# Fitting a minibinder to the acetyltransferase YpeA

An arginine on a helix of the acetyltransferase YpeA offers a binder three things at once: a charged tip, a long stalk to lean on and a backbone open to hydrogen bonding. Nearby lie a patch of alanines and an exposed strand edge.

Target sequence: MDDLRIRAAGPADLDAVLAFWKVAAEGVSISDDRDGVAGLVARDPGALLLAESAGGGLAGTVIAGFDGWRCHLYRLAVHPELRRRGVGTALLAAAEERFVRLGGRRADAMVLDRNTAAHPAWRAAGYAPERQWSRWVRPLAP

Starting minibinder, 82 residues: MSEKQLEKLREVLEIIKREGRVEFYNPATGVRIVVPLTPEDVDFEKATIRDRSGGLFHISPDGKIRINPELRKAPNNLEVVR

Modelled complex:
Amino acid sequence: MDDLRIRAAGPADLDAVLAFWKVAAEGVSISDDRDGVAGLVARDPGALLLAESAGGGLAGTVIAGFDGWRCHLYRLAVHPELRRRGVGTALLAAAEERFVRLGGRRADAMVLDRNTAAHPAWRAAGYAPERQWSRWVRPLAP
Amino acid sequence: MSEKQLEKLREVLEIIKREGRVEFYNPATGVRIVVPLTPEDVDFEKATIRDRSGGLFHISPDGKIRINPELRKAPNNLEVVR
């Protein structure tokens, strides 16, 4: 993928992104919430990053979420036919560049423990698990 | 402001006026990112460009575009694609 371009998603991209996540979420169910993603893009125009191939097709996504304090990665997804071609690496680099421009000092991601195939790639990118924490959750809406 | 800073800021501003966006290239990562910008996003006094999210690009005294002004090494340097 020598001619890969990254740009921020706008409102016109939402249908394509939602459809992409249905294809790119192999073995993992991704809850599609159009209103939520639209809200993200409206609140933070640079957060949802799209990697586009030379043919104009969507090669991958990442959400580079900055809440004003902490840097969080979500929805890092690569088209199944384009995996292991550097798309994920490029998206992660772009997300980290965005975090640095915003004054971010540390990025995190939620990686499933059972998704052992992903762990070497995250370690190669400089991420390490922090196993002293657990996530406590409470539903706020029905 | 150095002459190199001023030259780079003028170059970027001309692209913004013509295109409404700038494509930045990071030679250390090979990443090209397209950023929508307006002339008001360029600050000649601070030698910065501020994107819509508030992220800063810095023009250093040597005329380089950096995402962290205290770092001179890759992967911190960006180039403008014309």
């Amino acid at each position: 993928m020598d001619d890969l371009r990254i740009r921020a998603a706008g409102p016109a991209d939402l249908d394509a992104v939602l459809a992409f996540w249905k294809v790119a979420a192999e073995g993992v169910s991704i809850s599609d919430d159009r209103d939520g993603v639209a809200g993200l893009v409206a609140r933070d125009p640079g957060a949802l990053l799209l990697a586009e191939s030379a043919g104009g097709g969507l090669a991958g996504t990442v959400i580079a979420g900055f809440d004003g304090w902490r840097c969080h990665l979500y929805r890092l997804a690569v088209h199944p036919e384009l995996r292991r071609r550097g798309v994920g690496t490029a998206l992660l680099a772009a997300a980290e560049e965005r975090f640095v421009r915003l004054g971010g000092r540390r990025a995190d991601a939620m990686v499933l423990d059972r998704n052992t195939a992903a762990h070497p790639a995250w370690r190669a990118a400089g991420y390490a698990p922090e196993r002293q924490w657990s996530r406590w959750v409470r539903p706020l809406a029905p | 402001m150095s002459e190199k800073q001023l030259e780079k800021l003028r170059e970027v501003l001309e692209i913004i006026k013509r295109e409404g966006r700038v494509e930045f290239y990071n030679p250390a990562t090979g990443v090209r990112i397209v950023v929508p910008l307006t002339p008001e996003d360029v600050d000649f006094e601070k030698a910065t460009i501020r994107d819509r999210s508030g992220g800063l690009f810095h023009i250093s005294p040597d005329g380089k575009i950096r995402i962290n002004p205290e770092l001179r090494k890759a992967p911190n340097n960006l180039e403008v694609v014309r």

That arginine is the target's Arg101, met at first by the binder's Asp51, Leu56, Phe57 and Ile67. The binder's second strand pairs with the target's backbone at Ile6. Each round mutates the binder, working from the running best, which is initially the starting design. Nothing here has been tested at the bench: all structures and effects on binding are computed.

Round 1. I33V/R52H/L78W likely disfavors complex formation, by a large predicted margin. On the binder's second strand, Ile33 rests against target Ile6, while loop residues Arg52 and Leu78 only graze target Pro45 and Glu97. Valine may leave a gap, but the mutant cannot be placed reliably and no single mutation can be blamed.

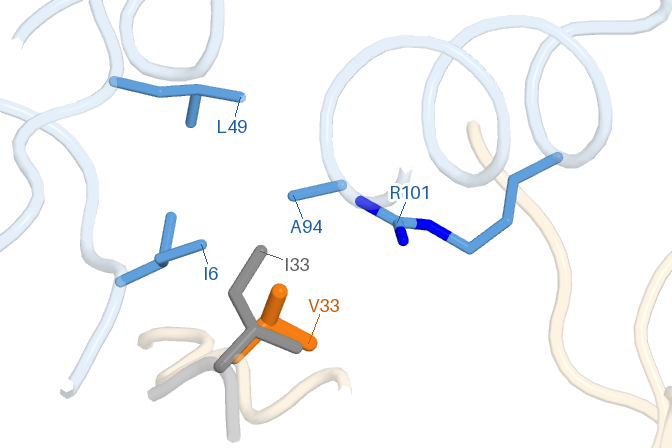
I33V near target Ile6, Leu49, Ala94 and Arg101, with the old side chain gray, the new one orange and the target's residues blue. Each close-up shows one of several predicted models, with close polar atoms joined by dashes; some don't hold up in repeat predictions, and the text doesn't count them.

Round 2. Model output for I33V/F57A: greatly impaired binding to the target. Both mutations remove hydrophobic bulk, one against target Ile6 and the other where Phe57, on the binder's fourth strand, covers target Arg101. Lost packing is a plausible cause, though no dependable complex emerges to confirm it.

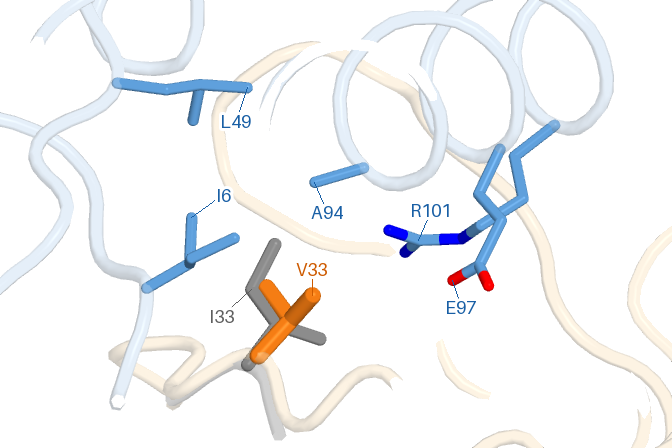
I33V with target Ile6, Leu49, Ala94, Glu97 and Arg101.

Round 3. In the presence of E23P/I33L/N68Q, predicted binding appears sharply diminished. Leu33 still meets target Ile6, and loop residue Gln68 sits against target Val100, which Asn68 only brushed. Pro23, however, loses the salt bridge and packing that Glu23 made with target Arg5. Proline also lacks the backbone NH used in strand pairing, making this first-strand mutation a reasonable but unproven suspect.

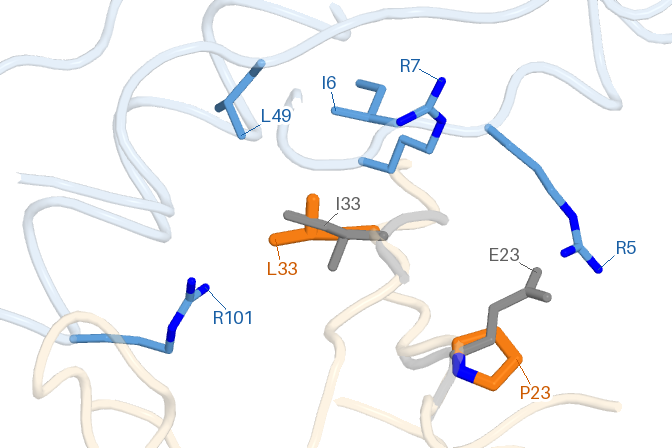
I33L and E23P near target Arg5, Ile6 and Arg7.

Round 4. Swapped into the running best, E23D does not appreciably alter modelled binding. The shorter acid keeps the salt bridge to target Arg5 but stops packing against it. Elsewhere, binder Val34 picks up target Arg7, and binder Arg21 nears the like-charged Arg5. Either acid seems adequate, and Glu23 stays.

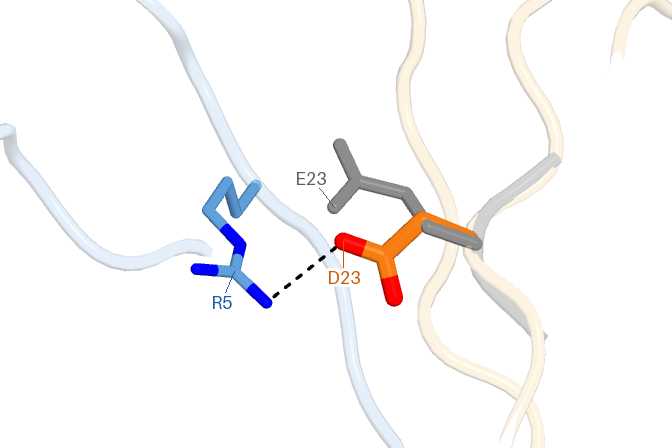
E23D beside target Arg5.

Round 5. V31I appears highly detrimental to predicted binding. Val31, on the binder's second strand, nestles against target Ala90, Ala93 and Ala94. Alanines let a partner come very close to a helix, so there may be no room for an extra methyl group. That is an inference, since the mutant yields no trustworthy bound structure.

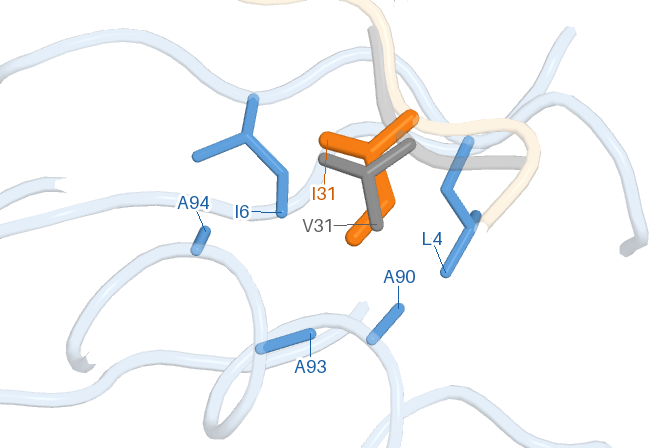
V31I facing target Ala90, Ala93 and Ala94.

Round 6. G55M is predicted to weaken binding severely. Gly55, on the binder's fourth strand, lies just within reach of target Arg101 and Leu102. Methionine could crowd them or strain a backbone shape that suits glycine, but its placement is too uncertain to tell.

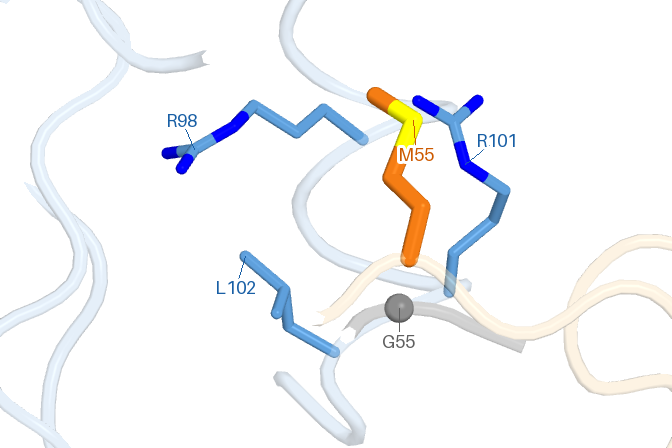
G55M laid onto the earlier design's pose, near target Arg98, Arg101 and Leu102.

Round 7. E23A/T29A/F57L likely disfavors complex formation, with a steep computed decline. The binder gives up the acid paired with target Arg5, the loop threonine against target Ala93 and the ring over target Arg101. No convincing complex remains, and the three effects cannot be separated.

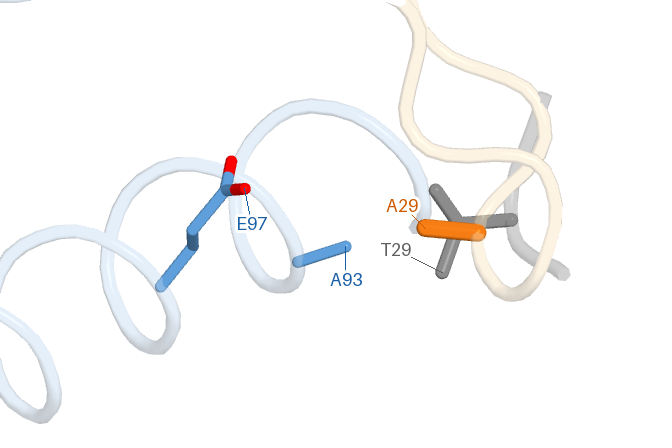
T29A beside target Ala93 and Glu97.

Round 8. Model output for E23D/N26Y/F57D: much poorer binding to the target. E23D alone is tolerated, which points toward the other two. Tyrosine replaces a compact first-strand asparagine that hydrogen-bonds to target Glu97, and aspartate replaces the ring on target Arg101. The acid might have paired with that arginine, but no reliable arrangement is found.

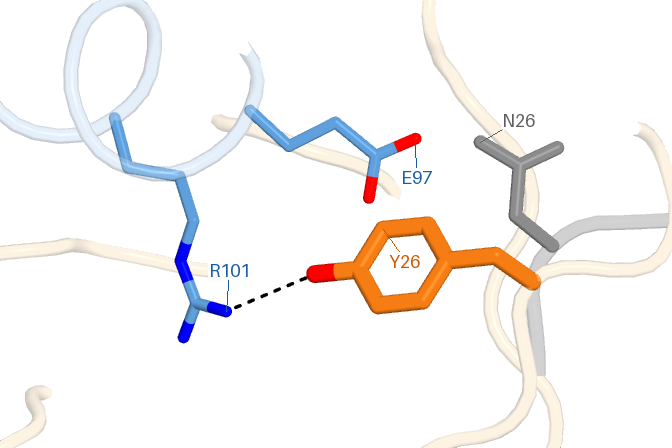
N26Y near target Glu97 and Arg101.

Round 9. With T29W/S53M present, modelled binding appears greatly diminished. Both binder loop residues grow considerably. Thr29 had rested on target Ala93, and Ser53 had hydrogen-bonded to target Asp44, Arg98 and the Gly46 backbone. Crowding at either spot could explain why the mutant finds no clear docking position.

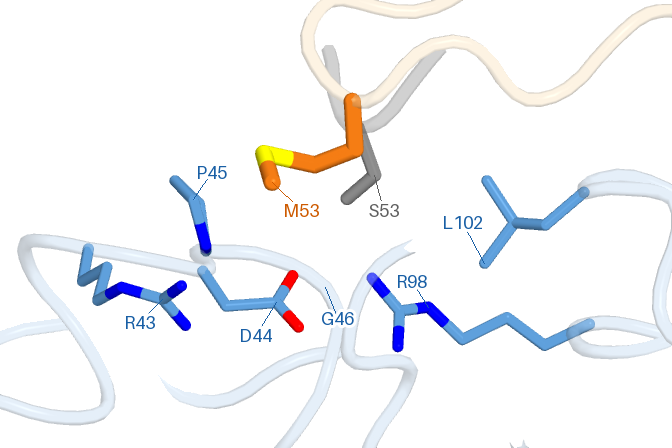
S53M among target Asp44, Pro45, Gly46 and Arg98.

Round 10. Introduced into the running best, D51E leaves predicted binding about the same and is not kept. The longer acid on the binder's third strand still forms a salt bridge with target Arg101. Binder Ser53 loses its hydrogen bonds to the target, suggesting that these are not indispensable.

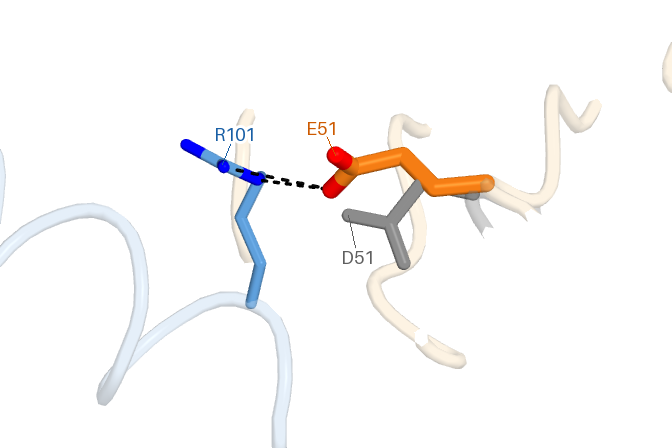
D51E beside target Arg101.

Round 11. F57W/S60D appears beneficial to predicted binding, and the pair enters the running best. Trp57 lies on target Arg101 as Phe57 did, although binder Asp51 loses its salt bridge there. Position 60, also on the fourth strand, has no lasting target contact before or after. A broad, electron-rich indole suits an arginine's flat, positive tip, which could explain the gain, but neither mutation is tested alone.

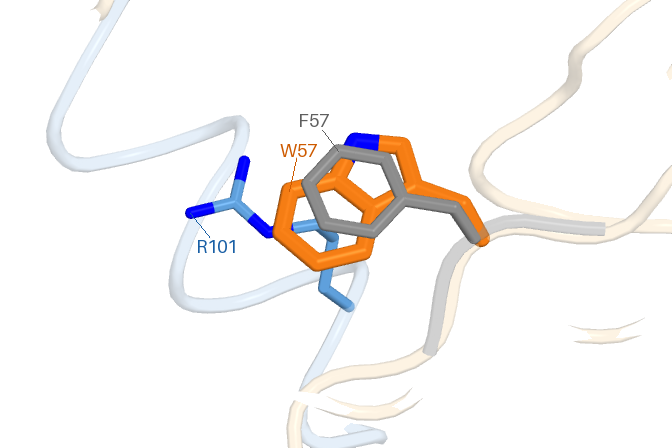
F57W beside target Arg101.

Round 12. S53V/N68S is expected to weaken binding greatly. Val53 trades serine's hydrogen bonds to target Asp44 and Arg98 for contact with target Pro45, while binder position 68 still only skims target Val100. Round 10 loses those bonds at no evident cost, so a branched, greasy side chain in a polar niche may matter more. N68S could also contribute.

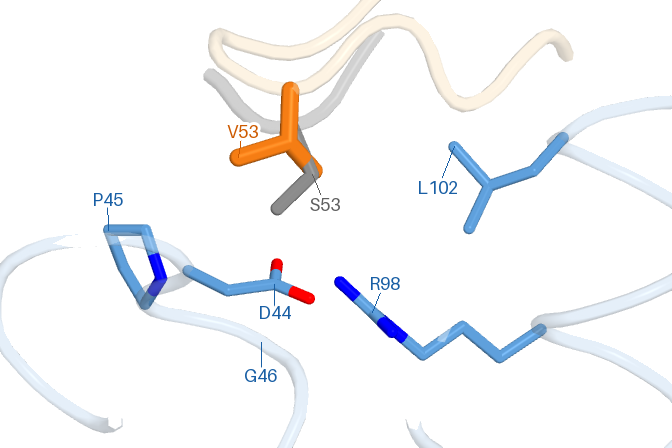
S53V among target Asp44, Pro45, Gly46 and Arg98.

Round 13. R32Q/S53T likely disfavors complex formation, and the predicted loss is large. On the second strand, Gln32 removes a positive charge near target Arg5 and adds a backbone hydrogen bond to target Leu4, but forfeits packing on Arg5. Thr53, despite its hydroxyl, exchanges serine's hydrogen bonds for contact with target Pro45, just as valine does. Either change could be responsible.

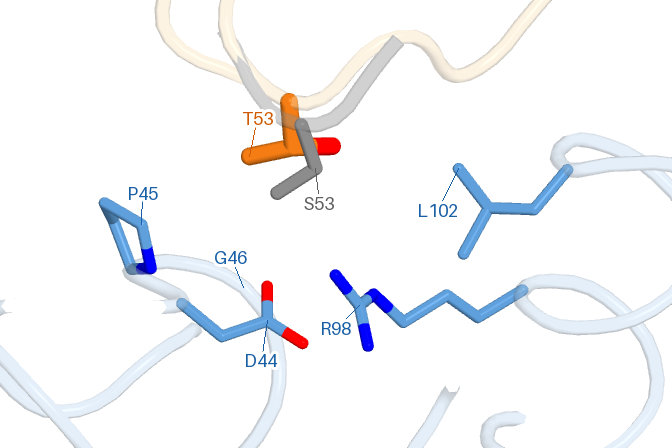
S53T among target Asp44, Pro45, Gly46 and Arg98.

Round 14. Model output for R32Y: impaired binding to the target. Tyr32 keeps the packing on target Arg5 and the backbone bond to target Ile6 without arginine's charge. However, binder Ile33 moves from Ile6 to target Ala94, and binder Arg82 brings another positive charge near Arg5. Removing an apparent repulsion seems to unsettle the surrounding fit.

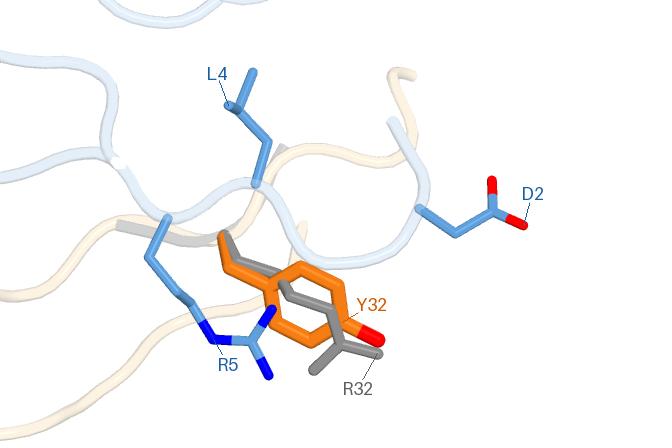
R32Y near target Asp2, Leu4 and Arg5.

Round 15. In the presence of R52M/S53F/W57E, computed binding appears drastically diminished. The binder shifts: Met52 moves from target Pro45 to Arg7, and Phe53 lodges against target Leu49, Arg98 and Arg101 in place of serine's hydrogen bonds. Binder Glu57 and Asp51 both form salt bridges with Arg101, but the tryptophan cover and binder Leu56's backbone bond are gone. Binder Ile33 and Ile67 also leave target Ile6 and Val100, respectively. The new charge pairs apparently cannot compensate.

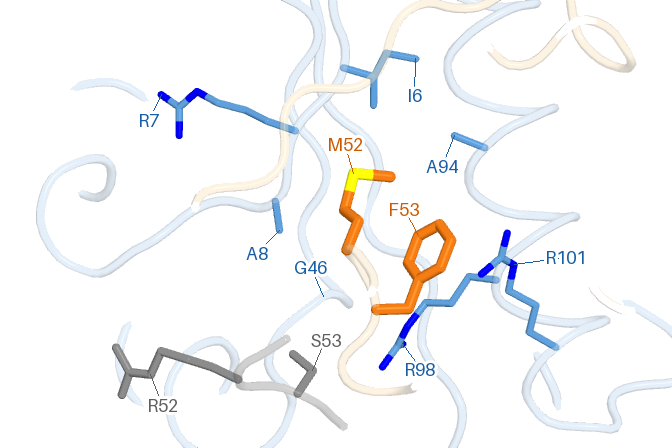
S53F and R52M, with the old binder laid onto the new pose, near target Arg7, Gly46, Arg98 and Arg101.

Round 16. Swapped into the running best, I33L boosts predicted binding and is carried forward. Both isomers sit against target Ile6, so the contacts do not explain the gain, though leucine's more distant branch point may fit better. The result suggests that the loss in round 3 comes from the accompanying mutations.

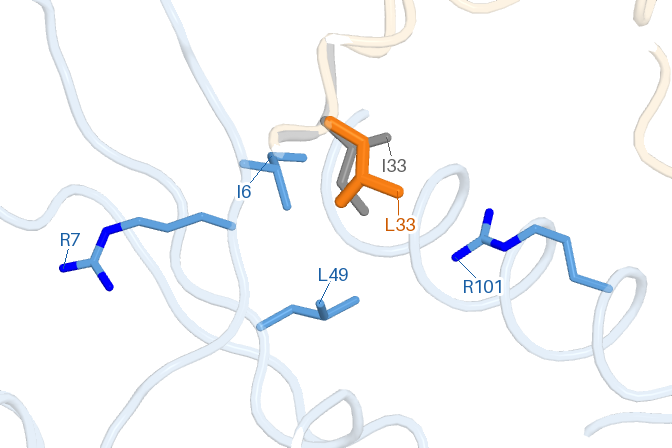
I33L with target Ile6, Arg7, Leu49 and Arg101.

Round 17. I67L/K73E/N77I improves modelled binding, and all three loop mutations are kept. Leu67 stays against target Glu97 and Arg101 but leaves Val100, while positions 73 and 77 have no persistent target contact in either form. Binder Asp51 regains its salt bridge to Arg101, and binder Thr29 loses a hydrogen bond to Glu97. These exchanges do not reveal which mutation helps.

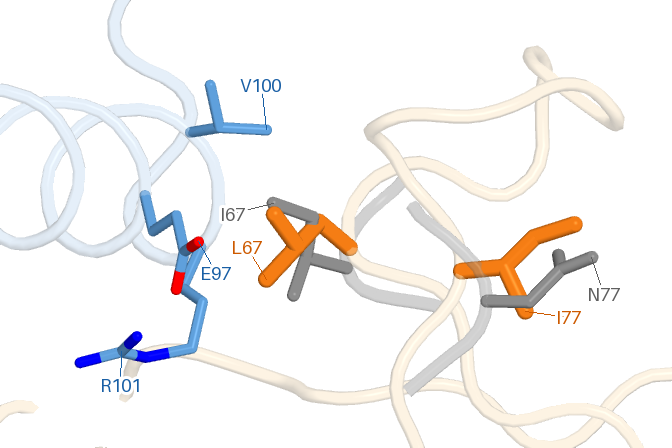
I67L and N77I, with target Glu97, Val100 and Arg101.

The overall best design carries I33L/F57W/S60D/I67L/K73E/N77I. It is predicted to bind far better than the start, with a confidently modelled interface.

Final sequence: MSEKQLEKLREVLEIIKREGRVEFYNPATGVRLVVPLTPEDVDFEKATIRDRSGGLWHIDPDGKIRLNPELREAPNILEVVR

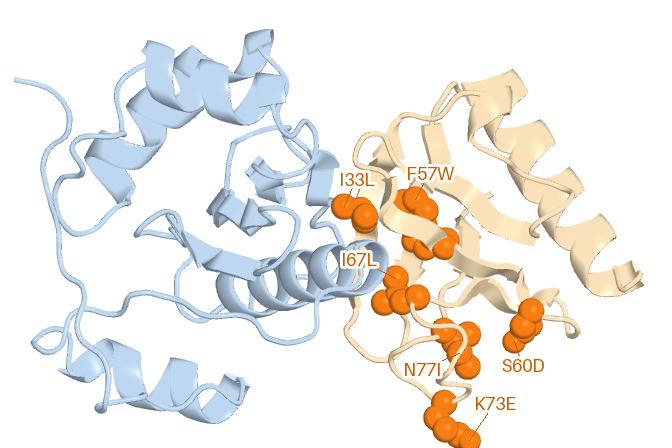
The final complex, with the target pale blue, the binder pale orange and side chains that differ from the start as orange spheres.

What does YpeA want from a binder? Around target Arg101, the predictions favor an aromatic ring at binder position 57, a backbone hydrogen bond from Leu56 and an aliphatic side chain at 67. The best design uses Trp57 and Leu67, though each arrives alongside other mutations. Either acid serves at 51.

Along the target's strand edge, they favor backbone pairing from binder Arg32 and Val34, leucine at 33 against target Ile6, and an acid at 23 facing target Arg5. Elsewhere, compact binder residues fare best: Val31 and Thr29 on the alanine patch, Asn26 at target Glu97, and Ser53 by target Asp44 and Arg98.

The clearest things to avoid are isoleucine at 31, methionine at 55 and tyrosine at 32, each predicted to hurt on its own. Proline at 23, valine at 33, larger residues at 53 and nonaromatic residues at 57 also look unfavorable, though that evidence comes only from combined mutations.